How changes to a nanobody play out against a Myb-like domain

The target is a Myb-like domain-containing protein from Pentapetalae, the group that holds most flowering plants; the sequence used may be one domain of a longer protein. The binder is a nanobody, numbered sequentially along the chain shown. Every structure and every binding effect described here is computed, and none has been measured.

Target sequence: MKNSQRTGVRQYNKSEFPRLRWTPELHDHFVEVVERLGGKYRATPKRILQMMSVKGLKISHVKSHLQANSKE

Starting nanobody: QVQLQESGGGLVQAGGSLRLSCTTSGLTSSILTVSWFRQAPGEEREFVGAINAGTGITDYADSVKGRFTISRDNAKNTFYLQMNSLKTEDTAVYYCAALARKPGSEYGVKSYWGQGTQVTVSS

In silico complex, binder last:
């Protein structure tokens, strides 16, 4: 039985991660880091997080933002 | 507001080593990330590696991983690219680049580039 539907939900139970808003300035920072890592096909969420130096930024924020911007 | 100058390039035999320097000046405390890129004639500029200036965390292109190391000397405002086990394929102009925080901005950043230094690896 494939019982993997809830793995992401358990991680979302960590209440100590504040919600982050992607302001235009924060988005521009993200874009620059992606380029400095060799472009969107090389810049994984972990690599982006390690290079952004933004307090409160978590890998889930970066994953969601990267996915949201990949359709463009 | 940030100036970068590469140095240390030159001619080296395959299998040899060379250390490049990226000397920074100006508002150097605003630097967040320093990256190295390289460009061979007729090719697109290629990512080599990067370092977070605050944490020291590094990332490298697969083609150089295990052979190249980025480090920092805070006393001299200098970042280094140590290149070991050099191959003829490493021949290129090497650039350092910085991503720096804009003054007065919470998240704003600006890019700065050096003029490049030639590395030639002969067999």
């Amino acid at each position: 039985m494939k019982n993997s539907q809830r793995t992401g939900v358990r991680q979302y139970n960590k209440s100590e991660f504040p919600r982050l808003r992607w302001t235009p300035e924060l988005h521009d920072h993200f874009v620059e880091v992606v380029e400095r890592l060799g472009g969107k096909y090389r810049a994984t969420p972990k690599r982006i997080l390690q290079m952004m130096s933004v307090k409160g930024l978590k890998i889930s924020h970066v994953k969601s933002h990267l996915q949201a911007n990949s359709k463009e | 507001q940030v100036q970068l100058q590469e140095s240390g390039g030159g001619l080296v035999q395959a299998g040899g080593s060379l250390r490049l320097s990226c000397t920074t000046s100006g508002l150097t405390s605003s630097i967040l990330t320093v990256s190295w890129f390289r460009q061979a004639p007729g090719e697109e500029r290629e990512f080599v590696g990067a370092i977070n200036a605050g944490t020291g965390i590094t990332d490298y292109a697969d083609s150089v991983k295990g052979r190249f190391t980025i480090s920092r000397d805070n006393a001299k405002n200098t970042f280094y690219l140590q290149m070991n086990s050099l191959k003829t394929e490493d021949t290129a102009v090497y650039y350092c680049a910085a991503l720096a925080r804009k003054p007065g901005s919470e998240y704003g950043v600006k890019s700065y580039w050096g003029q490049g230094t030639q590395v030639t690896v002969s067999s």

In its modelled pose, the starting design sits against a helical face of the target, with R36 of the target near the center. The binder's framework residues F37 and F47 lie against R36, and F47 also reaches the target's L37, G38 and R42. From CDR3, L99 touches the target's E32, V33 and R36, V109 touches H29 and E32, and S111 hydrogen-bonds to E32 and R36. S105 hydrogen-bonds to E25, while Y107 covers E25, L26 and V54. On another side, CDR2 supplies D59, which forms salt bridges with the target's R42 and R47, N52, which hydrogen-bonds to S53 and to the backbone of Q50, and I57, which rests on Q50. T33 in CDR1 hydrogen-bonds to the backbone of the target's M51.

Each round makes one edit to the working design, meaning the best version so far. Before reading each answer, it is worth weighing what the old side chain does and what the new one could offer.

Round one tries S111T on the starting design. Threonine keeps serine's hydroxyl and adds a methyl group. What happens at this CDR3 position?

Prediction: the modelled interface deteriorates greatly, and the starting design remains the working design. S111 hydrogen-bonds to the target's E32 and R36, but with T111 the model settles on no reliable placement, so there are no new contacts to interpret. The hydroxyl is still present, and the contacts do not explain the size of the drop.

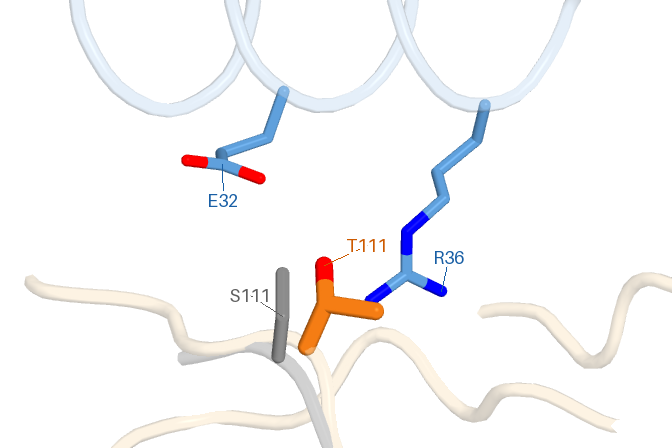
S111T in close-up, with the variant laid onto the earlier design's pose: the old side chain is gray, the new one orange, and target residues E32 and R36 are blue. Each close-up shows one of several predicted models, with close polar atoms joined by dashes; the text counts only contacts that most of the models share.

Round two tries L99I, also in CDR3. Both side chains are nonpolar and similar in size, but isoleucine branches closer to the backbone. Does the difference matter beside the target's E32, V33 and R36?

Prediction: the edit is expected to strengthen binding, and I99 is carried forward. The residue touches the same three target residues as before. The changes are around it: the binder's S35 and A97 now lie against the target's R36, while A98 loses its backbone hydrogen bond to that same arginine. Perhaps the gain comes from this rearranged contact with R36, since I99's own contacts do not account for it.

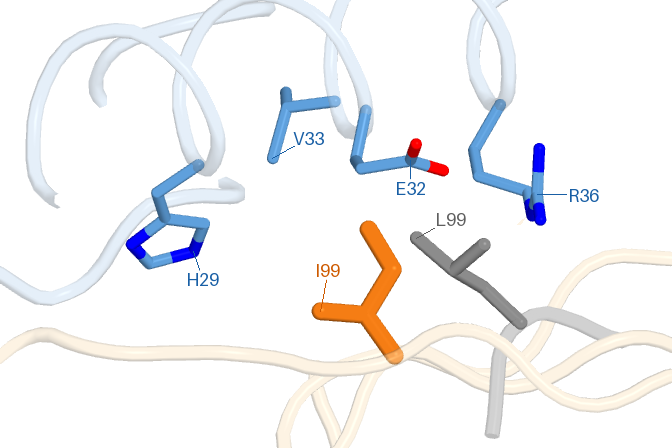
L99I in close-up, with target residues H29, E32, V33 and R36.

Round three returns to S111T, this time with I99 in place. Does the new neighbor change how threonine is received?

Prediction: the effect is again strongly negative, and S111 stays. As before, S111 hydrogen-bonds to the target's E32 and R36, and the threonine version yields no dependable pose. The contacts give no reason for it, but I99 alone is evidently not enough to make this edit work in the model.

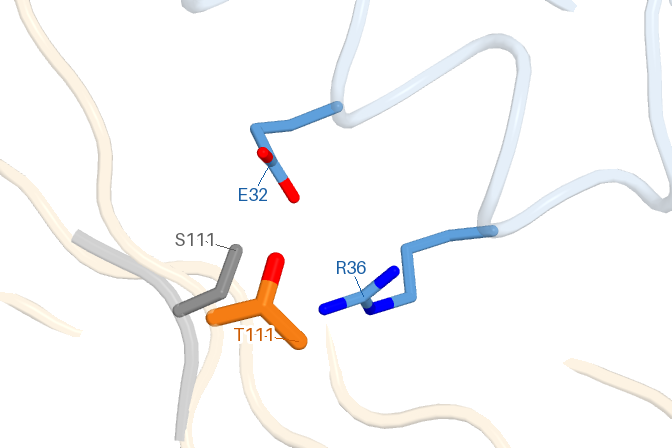
S111T in close-up on the design carrying I99, with the variant laid onto the earlier design's pose and target residues E32 and R36 shown.

Round four tries T33V in CDR1. The two side chains are similar in size, but valine has no hydroxyl, so it cannot keep T33's hydrogen bond to the backbone of the target's M51. Is that a loss or a gain?

Prediction: the modelled interface improves, and V33 joins I99 in the working design. The hydrogen bond is gone, and V33 instead rests against M51. A50 in CDR2 gives up its own contact with M51 in the process. A likely reason is that a nonpolar side chain suits the nonpolar methionine better than a polar one does.

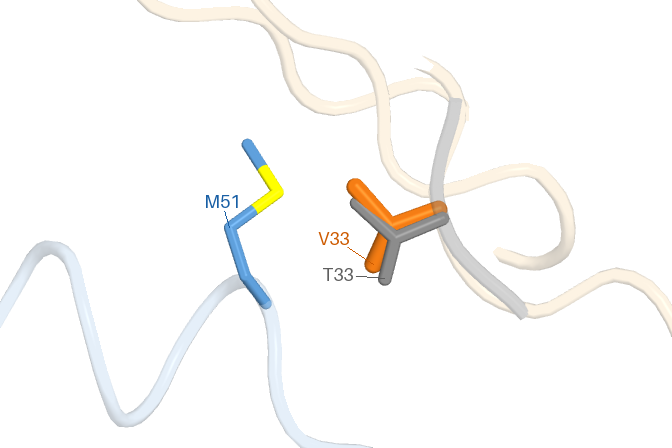
T33V in close-up, with target residue M51.

Round five puts S111T onto the design that now holds both I99 and V33. Does the same edit fare the same way?

Prediction: binding is expected to strengthen, and T111 is carried forward. T111 keeps the hydrogen bonds to the target's E32 and R36 and also lies against R36, although A97 loses its contact there. The added methyl group may supply that extra contact. Why the edit succeeds here and not earlier is less clear: V33 is the only difference from round three, yet it sits against M51, and the contacts show no link between the two positions.

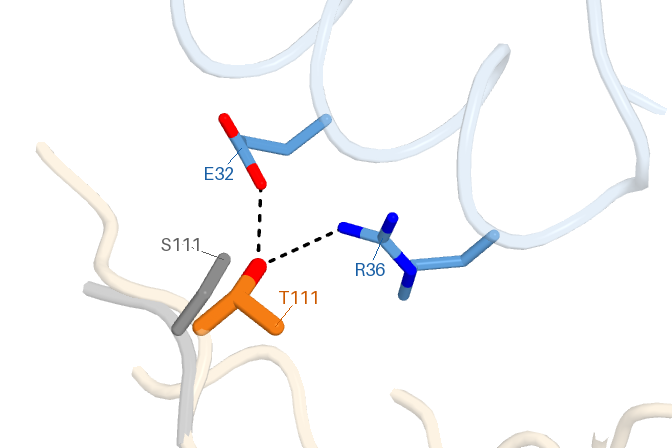
S111T in close-up on the design carrying I99 and V33, with target residues E32 and R36.

Round six tries R101Q in CDR3. R101 has only a marginal contact with the target's H29. What does replacing its positive charge with a neutral, polar side chain do?

Prediction: the interface comes out essentially unchanged, so R101 stays. Q101 has no lasting contact with the target. Since the arginine was contributing so little, its charge probably matters little here.

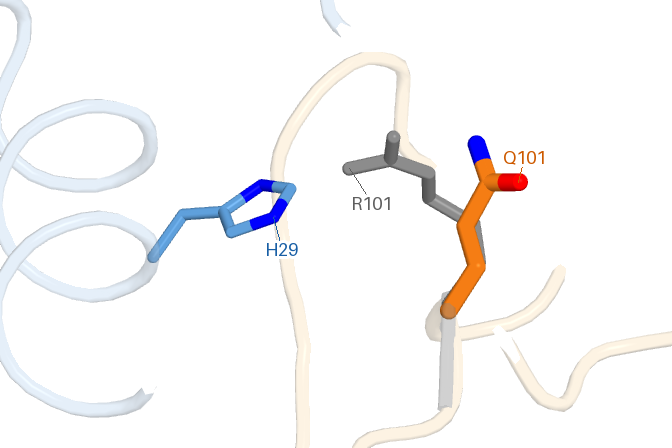
R101Q in close-up, with target residue H29.

Round seven keeps to the same position with R101F. Could a large aromatic ring make more of the space near the target's H29?

Prediction: the edit is expected to weaken binding severely, and R101 stays. The model finds no trustworthy pose with F101. Losing the arginine's slight contact cannot be the cause, because glutamine lost it too at no real cost. The trouble seems to lie with phenylalanine itself, though the contacts do not show how.

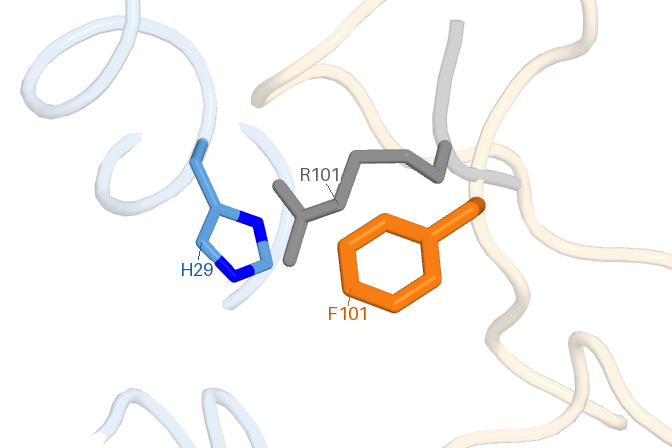
R101F in close-up, with target residue H29.

Round eight tries L32Y in CDR1. L32 only grazes the target's H29, and tyrosine is larger, aromatic and able to hydrogen-bond. Does the extra reach pay?

Prediction: the modelled interface deteriorates greatly, and L32 is kept. Y32 does gain contact, touching both H29 and S53 of the target. Elsewhere, however, the binder's framework residue W113 loses its contact with R36. One possible reading is that the bulkier ring disturbs the fit around R36, and that new contacts at the edge do not make up for it.

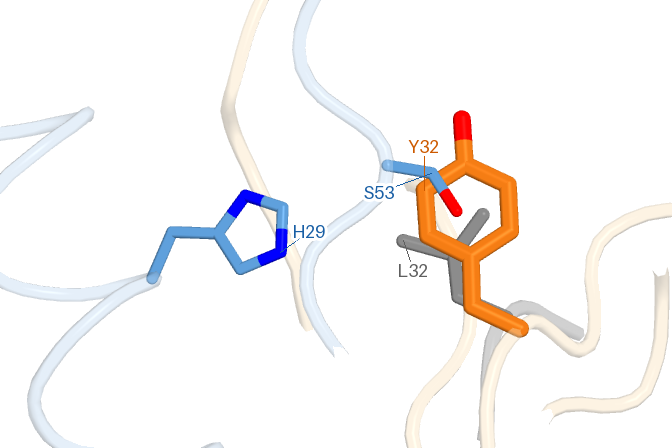
L32Y in close-up, with target residues H29 and S53.

Round nine tries N52T in CDR2. N52 hydrogen-bonds to S53 and to the backbone of Q50, both on the target. Can threonine, which is also polar but smaller and without an amide, take over?

Prediction: the effect is strongly negative, and N52 stays. The binder shifts to a different pose, in which T52 lies against the target's E32 and R36 and the original hydrogen bonds are absent. Threonine's hydroxyl is probably a poor substitute for the amide here, but with the whole pose changed, the drop cannot be pinned on those bonds alone.

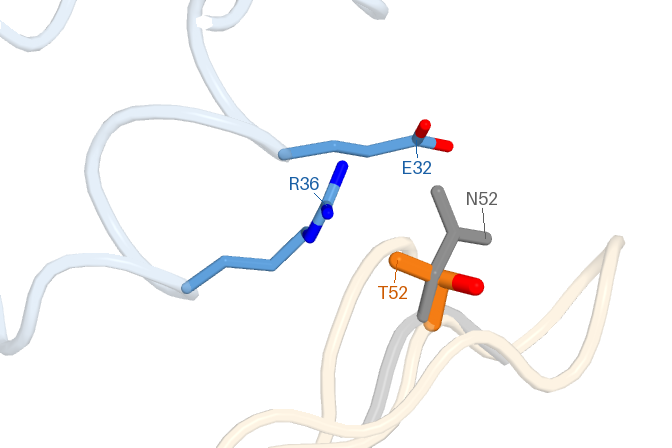
N52T in close-up, with the old binder laid onto the new pose and target residues E32 and R36 shown.

Round ten tries V33S, going back to the CDR1 position that faces the target's M51. Serine is small and polar, and it can hydrogen-bond as the original threonine did. Is that a fair trade for valine?

Prediction: binding is expected to weaken severely, so V33 stays. S33 does form a hydrogen bond to the backbone of M51, but valine's contact with the methionine disappears. Together with round four, this suggests that nonpolar contact is worth more than a hydrogen bond at this position.

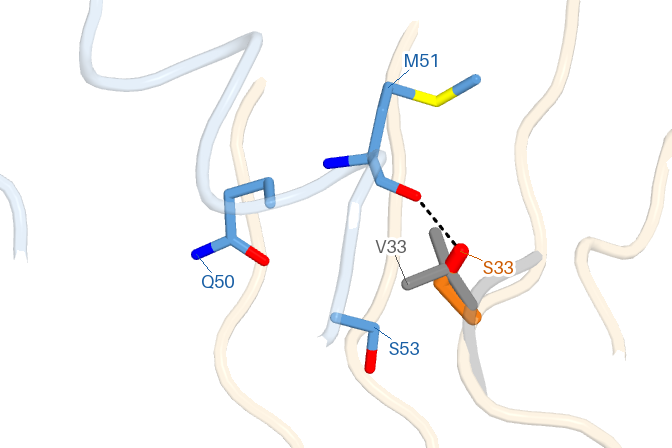
V33S in close-up, with the old binder laid onto the new pose and target residues Q50, M51 and S53 shown.

Round eleven tries I57N in CDR2. I57 rests on the target's Q50, which is itself polar. Would a polar partner suit it better?

Prediction: the modelled interface deteriorates, clearly though not as drastically as in the worst rounds, and I57 remains. N57 makes only fleeting contact with the target's Q50 and M51, and no hydrogen bond appears. The likely reason is that asparagine offers less nonpolar surface than isoleucine.

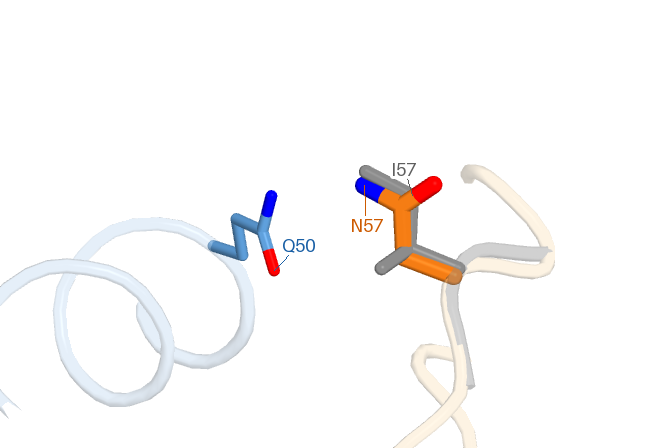
I57N in close-up, with target residue Q50.

Round twelve tries E106D in CDR3. Both residues are acidic, and aspartate is one carbon shorter. Does the length of this side chain count?

Prediction: there is no real change either way, and E106 is kept. Neither E106 nor D106 holds a steady contact with the target. With the charge preserved and no contact to lose, a flat result is unsurprising.

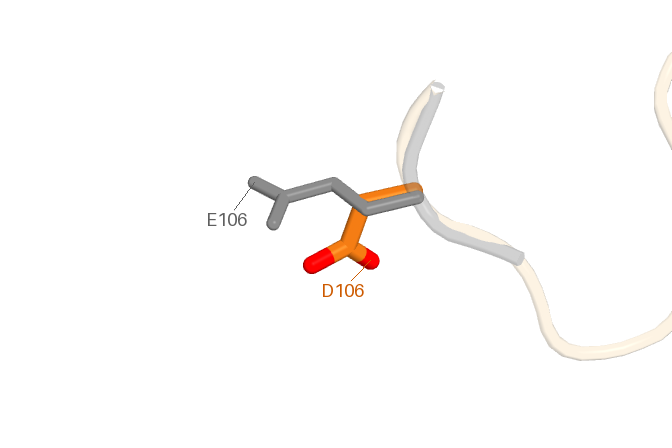
E106D in close-up, where no target residue is close enough to be drawn.

Round thirteen tries V109N in CDR3. V109 lies against the target's H29 and E32, two residues that can both hydrogen-bond. Does asparagine exploit them?

Prediction: the predicted effect is strongly negative, and V109 stays. N109 gains a hydrogen bond to H29 and still touches it, but the contact with E32 is gone, and W113 again loses its place against the target's R36. The polar side chain probably gives up nonpolar contact that one hydrogen bond does not repay.

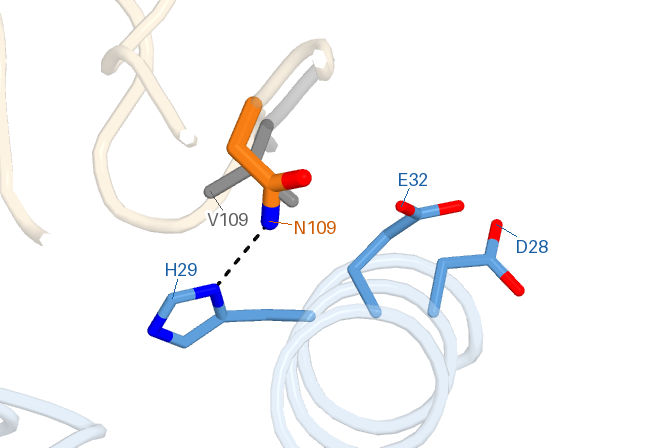
V109N in close-up, with target residues D28, H29 and E32.

Round fourteen tries D59K in CDR2, turning a negative charge into a positive one. D59 forms salt bridges with the target's R42 and R47. What does lysine do in its place?

Prediction: the modelled interface deteriorates greatly, and D59 is retained. No credible pose emerges with K59. The natural inference is charge: lysine cannot form salt bridges with arginines and would be expected to repel them.

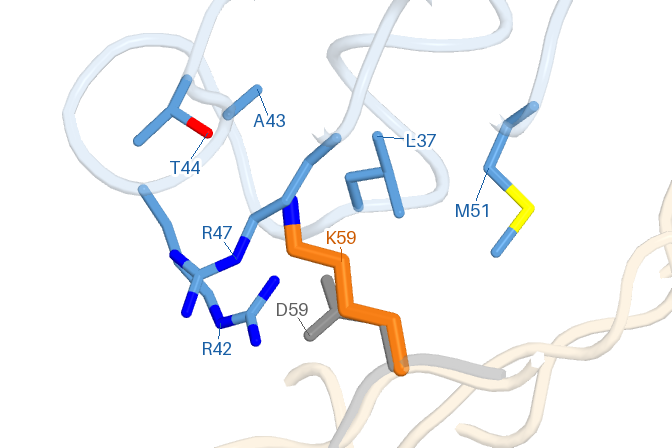
D59K in close-up, with the variant laid onto the earlier design's pose and target residues L37, R42, A43, T44, R47 and M51 shown.

Round fifteen tries V33L, once more at the position facing the target's M51. Leucine is nonpolar like valine, but larger. Does more bulk bring more benefit?

Prediction: the two versions are nearly level, and V33 stays. L33 rests against M51 just as valine does. The position seems to ask for a nonpolar side chain without strongly preferring one of these two sizes.

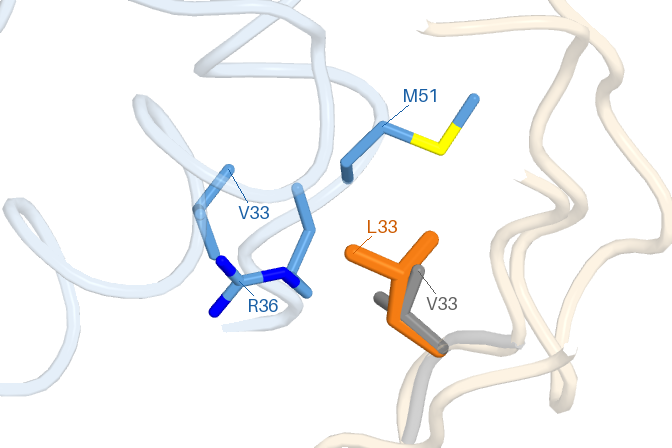
V33L in close-up, with target residues V33, R36 and M51.

Round sixteen tries Y107N in CDR3. Y107 spreads over the target's E25, L26 and V54, and asparagine is much smaller and has no ring. How much does the interface depend on that ring?

Prediction: very little changes, and Y107 stays. N107 still touches E25 and L26 and gives up only V54. The aromatic ring therefore appears to add little here, despite its broad contact.

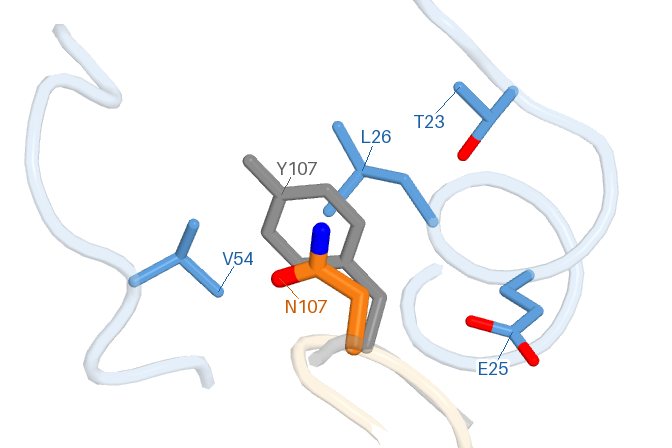
Y107N in close-up, with target residues T23, E25, L26 and V54.

The best design overall is the one reached in round five, which carries L99I, T33V and S111T. It is predicted to be far better than the starting design, and its modelled pose is a confident one.

Final nanobody: QVQLQESGGGLVQAGGSLRLSCTTSGLTSSILVVSWFRQAPGEEREFVGAINAGTGITDYADSVKGRFTISRDNAKNTFYLQMNSLKTEDTAVYYCAAIARKPGSEYGVKTYWGQGTQVTVSS

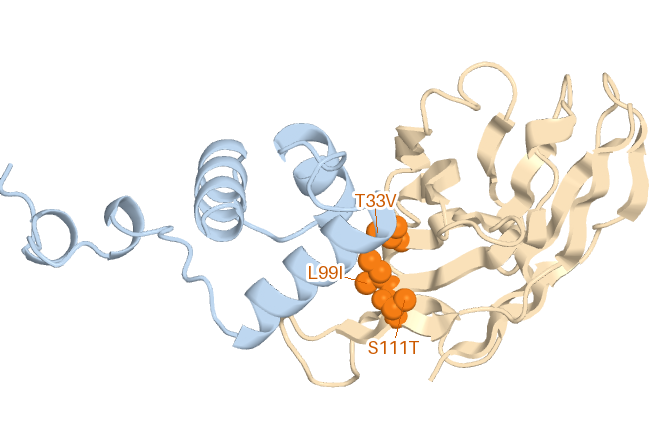
The whole final complex, with the target in pale blue, the binder in pale orange, and the side chains that differ from the start as orange spheres.

What does this target want from a binder? The predictions favor a design centered on the target's R36, with nonpolar and aromatic residues around it. In the final model, F37, F47, I99, T111 and W113 of the binder all lie against that arginine. The two phenylalanines were never varied, so their importance is inferred from contacts alone.

Around that center, the predictions favor particular side chains. Position 33 wants a nonpolar residue against the target's M51, and valine and leucine serve about equally well. Position 99 wants a nonpolar residue, with isoleucine ahead of leucine. Position 109 favors valine over asparagine, and position 57 isoleucine over asparagine. Position 59 wants a negative charge facing the target's R42 and R47, and asparagine is the better choice at position 52. Position 111 wants a small side chain with a hydroxyl; threonine is favored only once I99 and V33 are both present, and its earlier failures remain unexplained.

The predictions advise against a positive charge at position 59, polar replacements at 33, 57 and 109, and the large aromatic residues tried at 32 and 101. Positions 106 and 107, along with glutamine at 101, look tolerant of the changes tried, which makes them reasonable places to adjust other properties. The broader lesson is that a new hydrogen bond is not automatically a gain: at positions 33 and 109, the predictions favor keeping a good nonpolar contact instead.